# A minibinder against a bacterial DUF4926 domain

The binder covers a patch of strands and loops on a bacterial DUF4926 domain-containing protein, where exposed hydrophobic side chains lie beside charged ones.

Target sequence: MNFTLYSDVILLRDLAEDNVYAGDIGTVVEQHDVPGIETGYSVEFFDMLGNTVAIVTLPMSCFRLPTCADRPAVRLMANIA

Starting binder, 72 residues: GSEFVLIQSDKAQRRSREELEKLAEKYGLDVEEILSRPDLYLFAAYIIDAAAQGDDEQVDKYEKAFVEYVRQ

The predicted pose of the binder on its target:
Amino acid sequence: MNFTLYSDVILLRDLAEDNVYAGDIGTVVEQHDVPGIETGYSVEFFDMLGNTVAIVTLPMSCFRLPTCADRPAVRLMANIA
Amino acid sequence: GSEFVLIQSDKAQRRSREELEKLAEKYGLDVEEILSRPDLYLFAAYIIDAAAQGDDEQVDKYEKAFVEYVRQ
């Protein structure tokens, strides 16, 4: 199943250099279809004030849909020194 | 803007650019061509991510797909 543009997905991979981690919720901003490779998505992640933390581009297998079993939580980001 | 649809900011592009330069050299490609073509960039993004995760098997899979794509 393909994800829907501008809907929420849950990251399944730790991306320390982008300061986003497995379980983080992002918004799909683009779908990428190229013959010969897995469909990919650009996903934008925000902090609680609406600032963009990162936009990542990864294969669709790196994301999943939220379910009713998911419970929202707050994860603190590392301090910027 | 003139930003790539795949890449949102100069910071993300700059980090990826260093890895893209290594990849471009390996396959005899122009870094600027990869940056200007979303289809080529997608392969590069997958390879760079797989390498960052230490997943050599996935790197090999994506690199083979990249070579096959470029050859057509």

The binder's fourth helix lies across target His32, Val34, Ile37, Leu58 and Pro59, with salt bridges to target Arg13 and Glu17 completing the site. Nothing here is measured in a lab: every structure and outcome comes from computational prediction. Each mutant is compared with the parent sequence, the best design up to that point. Below, residues are the binder's unless marked as the target's.

## p.Leu42Val

Leu42, in helix 4, rests against target His32 and Val34. Against the parent sequence, p.Leu42Val likely wins on binding, and is carried forward. The binder shifts, and Val42 meets target His32 and Ile37. The shorter hydrophobic side chain may let the helix seat more comfortably.

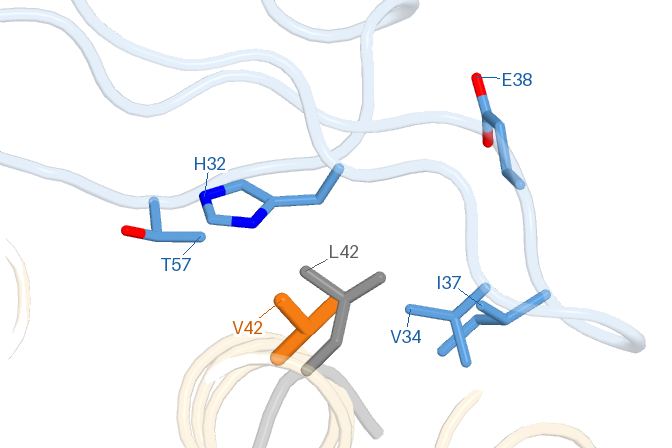
Close-up of p.Leu42Val (old side chain gray, new orange) with target His32, Val34 and Ile37 among the residues in blue. In every panel, a dashed line is a polar contact in that particular model; only those that persist from model to model count as bonds in the text.

## p.Ala65Asn

Ala65, in helix 5, grazes target Gly36. Engineered into the parent sequence, p.Ala65Asn is predicted to loosen binding and is dropped. Asn65 also just brushes the glycine, while Val42 picks up target Val34. These contacts do not explain the loss.

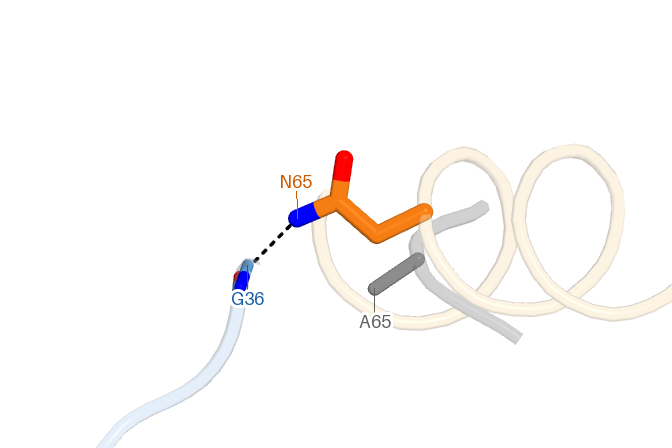
Position 65 with p.Ala65Asn, beside target Gly36.

## p.Phe43Leu + p.Ala65Asn

Phe43, in helix 4, covers target Val34 and Ile37, while Ala65 skims target Gly36. For this mutant, predicted affinity stays level, and the parent sequence stands. In a shifted pose, both new side chains contact target Ile37, and Tyr69 hydrogen-bonds to the backbone of target Pro35. Since Asn65 alone is unfavorable, Leu43 seems to compensate, perhaps through that shift.

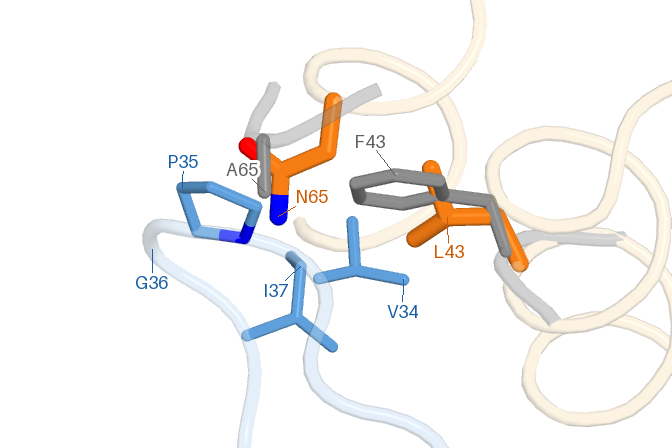
The p.Phe43Leu + p.Ala65Asn pair with target Val34, Pro35, Gly36 and Ile37.

## p.Phe4Tyr + p.Phe43Leu + p.Tyr46Glu + p.Tyr69Phe

Phe4 touches target Ile55, Phe43 target Val34 and Ile37, and Tyr69 target Val34. Tyr46, in helix 4, sits against target Ile37, Leu58 and Pro59 and hydrogen-bonds to the backbone of target Glu38 and Gly40. The combination likely loses heavily on binding and is discarded. No reliable complex emerges. A carboxylate in that hydrophobic site is the chief suspect, though four replacements share the blame.

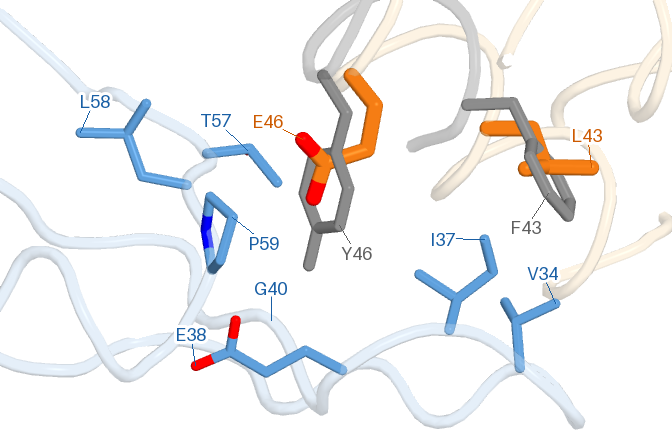
Close-up of p.Tyr46Glu and p.Phe43Leu with target Val34, Ile37, Leu58 and Pro59.

## p.Tyr69Asn

Tyr69, in helix 5, leans on target Val34. Introducing p.Tyr69Asn is expected to weaken binding, so tyrosine stays. The binder can no longer be placed with confidence, perhaps because a short amide cannot cover the valine as a ring does.

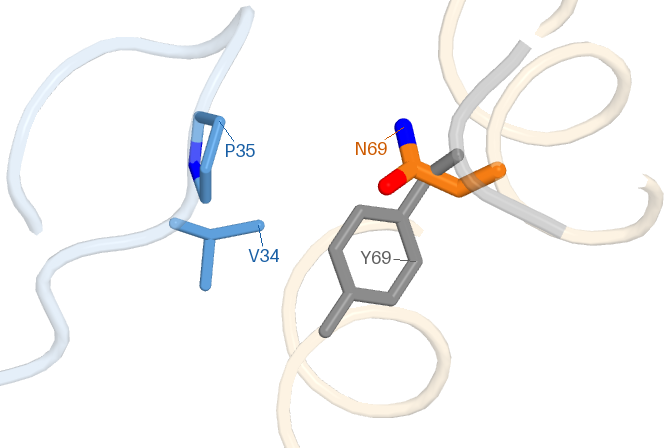
Target Val34 and Pro35 alongside p.Tyr69Asn.

## p.Ile7Val + p.Asp39Glu + p.Tyr46Arg + p.Asp49Val

Ile7 has no consistent target contact, Asp39 touches target Val34, and Tyr46 occupies its hydrophobic site. Asp49, further along helix 4, contacts target Leu58 and forms a salt bridge with target Arg13. Predicted affinity falls sharply, and the set is rejected. The pose is uncertain, but losing both the ring and the salt bridge is a plausible cause.

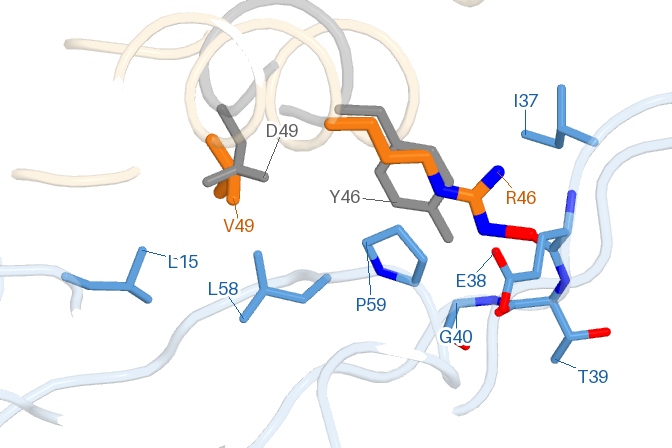
Close-up of p.Tyr46Arg and p.Asp49Val with target Ile37, Glu38, Leu58 and Pro59.

## p.Ala12Gln + p.Tyr41Phe

Ala12, in helix 2, makes no lasting target contact, and Tyr41, in helix 4, lies against target Thr57. This pair likely wins on binding by a wide margin, and both enter the parent sequence. Gln12 only grazes target Asp18 and Ile55, and Phe41 has no stable contact. However, the binder moves: Leu6 reaches target His32, and Ile7 contacts target Val29 and makes a backbone hydrogen bond to target Glu30. The benefit probably comes from this repositioning, which cannot be assigned to either replacement.

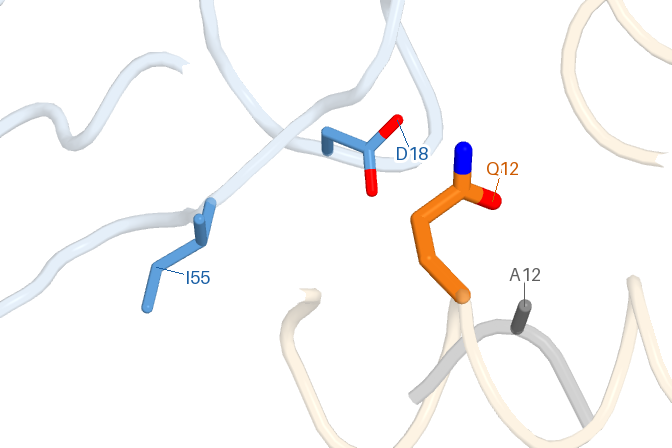
The p.Ala12Gln replacement with target Asp18 and Ile55.

## p.Val42Thr + p.Ala45Val

Val42 now contacts target His32 and Val34, and Ala45, one turn along, meets target Thr57. Together the replacements are predicted to loosen binding greatly, and neither is kept. Thr42 loses the histidine, while Val45 stays on the threonine. Added polarity at 42 or crowding at 45 may outweigh new contacts made by Gln12 and Arg15.

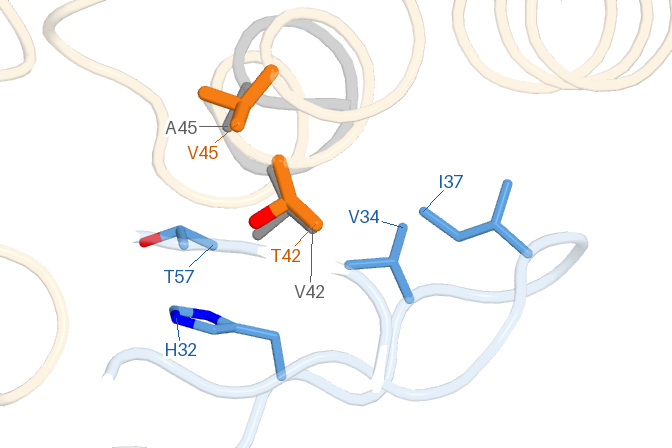
Close-up of p.Val42Thr + p.Ala45Val with target His32, Val34, Ile37 and Thr57.

## p.Phe4Leu + p.Leu6Ala + p.Gln8Tyr + p.Tyr46Trp

Phe4 has no regular target partner, Leu6 contacts target His32 and Thr57, Gln8 brushes target Ile55 and Thr57, and Tyr46 retains its site. Computed affinity holds about level, leaving the parent sequence unchanged. Trp46 spreads onto target Gly40 and Thr57, keeping the backbone hydrogen bond to target Glu38. Tyr8 settles on target Thr57, but Ala6 and Ile7 give up packing. Gains and losses may cancel, and position 46 apparently accommodates a larger ring.

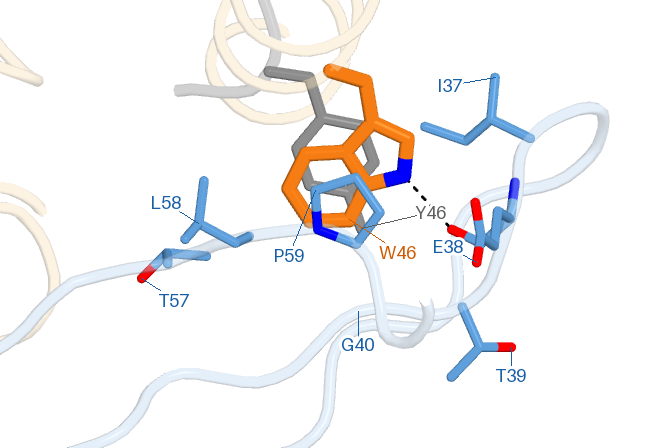
The p.Tyr46Trp replacement among target Ile37, Gly40, Thr57, Leu58 and Pro59.

## p.Tyr69Ala

Tyr69 now spans target Val34 and Pro35. Against the parent sequence, p.Tyr69Ala likely loses badly on binding and is set aside. As with asparagine, no dependable pose is found, which suggests that this target loop needs a large side chain over it.

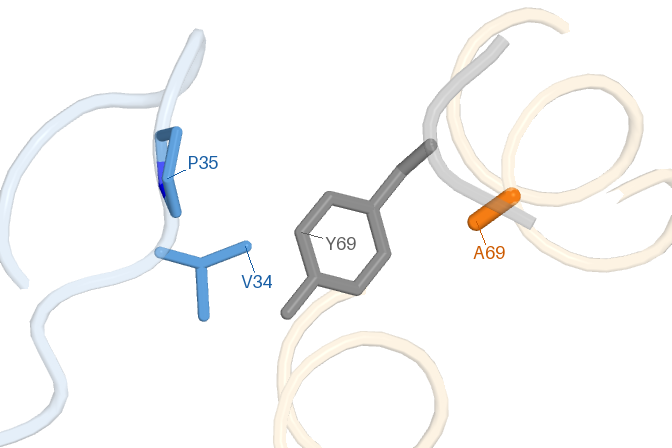
Close-up of p.Tyr69Ala with target Val34 and Pro35.

## p.Val42Phe + p.Tyr46Ser + p.Asp49Gly + p.Gln53Tyr

These positions line helix 4, from Val42 on target His32 and Val34, through Tyr46 on target Ile37, Leu58 and Pro59, to Asp49 and Gln53 on target Arg13. The mutant is predicted to bind far more weakly and is abandoned. Its placement is unresolved. Bulk at 42, a cavity at 46 and the missing salt bridge could all contribute.

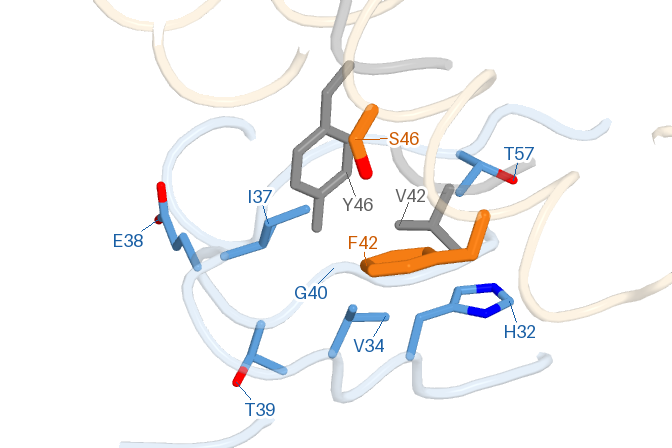
Close-up of p.Val42Phe and p.Tyr46Ser with target His32, Val34, Ile37 and Gly40.

## p.Phe4Leu + p.Phe43His

Phe4 makes no sustained target contact, whereas Phe43 bridges target Val34 and Ile37. Expected affinity falls, so both phenylalanines remain. His43 holds only the isoleucine, and the pose shifts, pulling Leu6 from target His32 and Ile7 from target Glu30. Leu43 also loses the valine without an overall penalty, so histidine's polarity may be the problem, although Leu4 is not cleared.

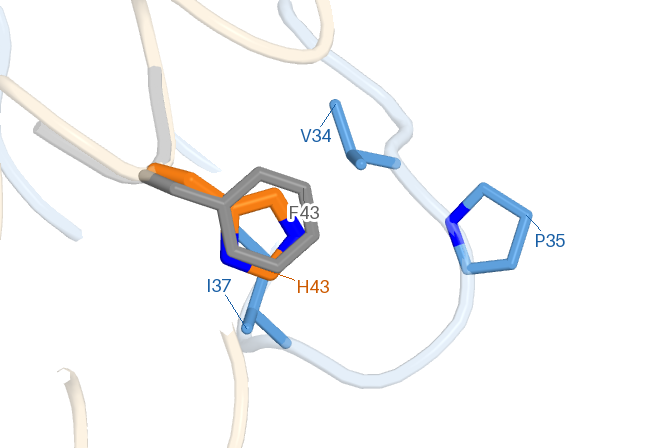
The p.Phe43His replacement with target Val34, Pro35 and Ile37.

## p.Val5Tyr + p.Val42Ala + p.Asp49Glu + p.Tyr62Phe

Val5 skims target Glu30, Val42 contacts target His32 and Val34, Asp49 pairs with target Arg13, and Tyr62 rests on target Ile37. This set likely loses substantially on binding and is not retained. Ala42 and Phe62 keep their partners, but in the shifted pose Glu49 lacks the salt bridge and approaches target Asp18. Trading attraction for repulsion probably hurts, as may the contacts lost by Leu6 and Ile7.

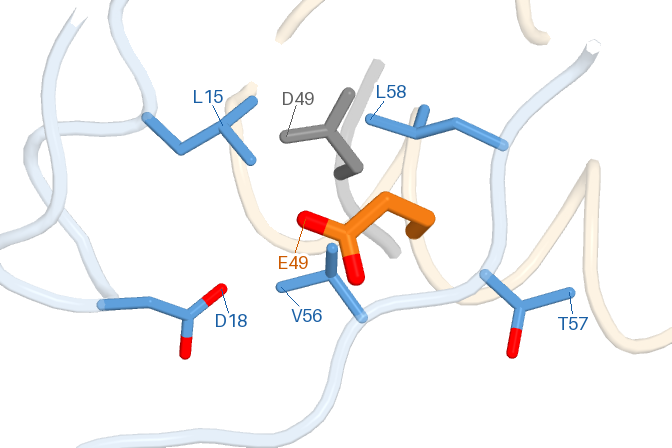
Close-up of p.Asp49Glu, with the old binder laid onto the new pose, near target Asp18, Val56 and Leu58.

## p.Ser9Asp

Ser9, in the loop after helix 1, lightly touches target Ile55. Engineered into the parent sequence, p.Ser9Asp is predicted to loosen binding severely and is rejected. Asp9 merely grazes target Val53, Ile7 lets go of target Glu30, and Asp49 loses packing against target Arg13. A negative charge probably sits poorly beside hydrophobic residues and the acidic target Asp18.

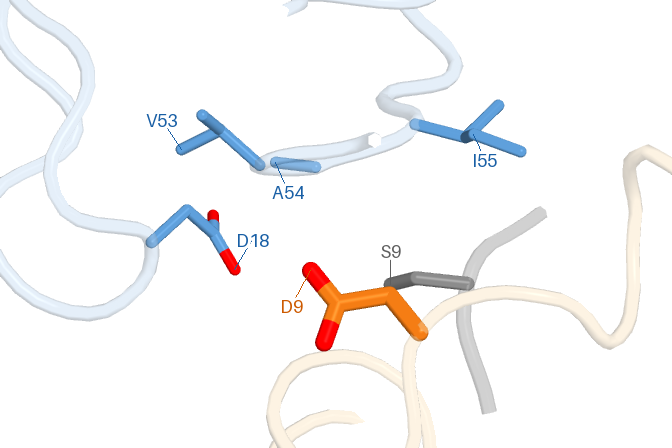
The p.Ser9Asp replacement with target Asp18, Val53, Ala54 and Ile55.

## p.Ser9Ile

The same serine, at the edge of target Ile55, becomes isoleucine. Predicted affinity is essentially unchanged, and Ser9 stays. Ile9 packs against target Ile55, perhaps offsetting the contacts that Leu6 and Ile7 lose with target His32, Val29 and Glu30. Aspartate's penalty therefore looks more like charge than size.

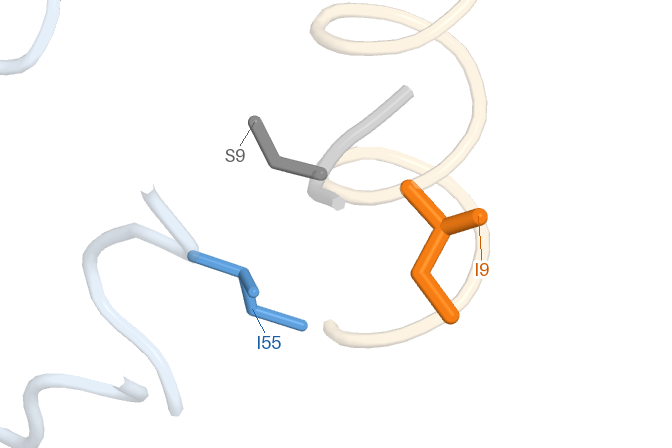
Close-up of p.Ser9Ile with target Ile55.

## p.Phe4Tyr + p.Gln12Ala + p.Tyr46Phe + p.Ala52Asn

Phe4 and Ala52 lack persistent target contacts, Gln12 brushes target Asp18 and Ile55, and Tyr46 combines hydrophobic packing with two hydrogen bonds to the target backbone. This mutant likely wins on binding, and all four replacements are kept. Phe46 gives up those bonds but lies against target Ile37, Glu38, Gly40, Leu58 and Pro59, while Ser9 gains a hydrogen bond to the backbone of target Ile55. Tyr4 and Ala12 make only glancing contacts, and Asn52 no steady one. No single replacement earns the credit, but the hydroxyl at 46 and the glutamine at 12 appear dispensable.

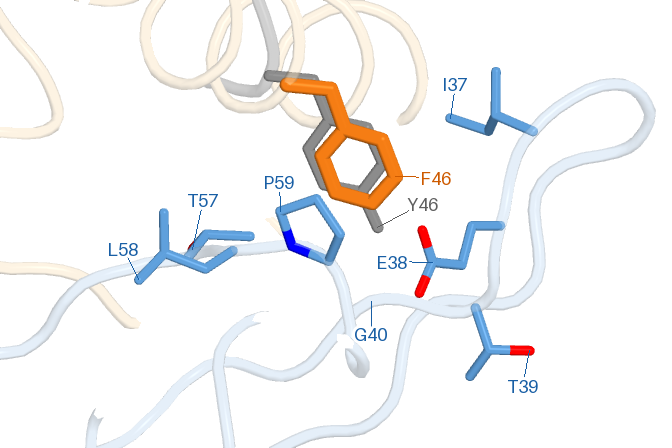
The p.Tyr46Phe replacement among target Ile37, Glu38, Gly40, Leu58 and Pro59.

## The resulting design

The best design overall carries p.Phe4Tyr + p.Tyr41Phe + p.Leu42Val + p.Tyr46Phe + p.Ala52Asn, with position 12 back to alanine. Its interface is modelled with confidence, and it is predicted to bind far better than the start.

Final binder: GSEYVLIQSDKAQRRSREELEKLAEKYGLDVEEILSRPDLFVFAAFIIDAANQGDDEQVDKYEKAFVEYVRQ

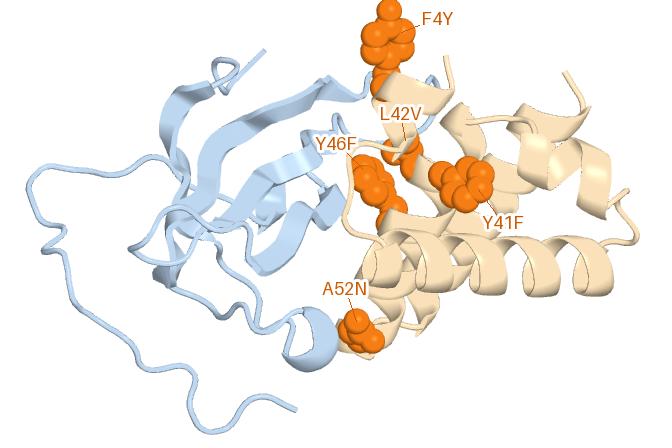
The whole final complex, target pale blue and binder pale orange, with side chains that differ from the start as orange spheres.

## What this target wants

The predictions favor a hydrophobic face on helix 4: an aromatic ring at 46 against target Ile37, Leu58 and Pro59, a compact valine at 42 against target His32 and Val34, and phenylalanine or possibly leucine at 43. Helix 5 adds Tyr62 on target Ile37 and Tyr69 over target Val34 and Pro35.

Around this core, they favor Asp49 paired with target Arg13, and Arg15 with target Glu17 and Asp18. The loop from 7 to 9 should lie along the target's strands, with Ile7 packing against them and an uncharged residue at 9 beside target Ile55.

The clearest things to avoid, each predicted to weaken binding on its own, are a small side chain at 69, aspartate at 9 and asparagine at 65. Nonaromatic residues at 46, polar ones at 42 or 43, and replacements of Asp49 also look unfavorable, though they appear only in combinations.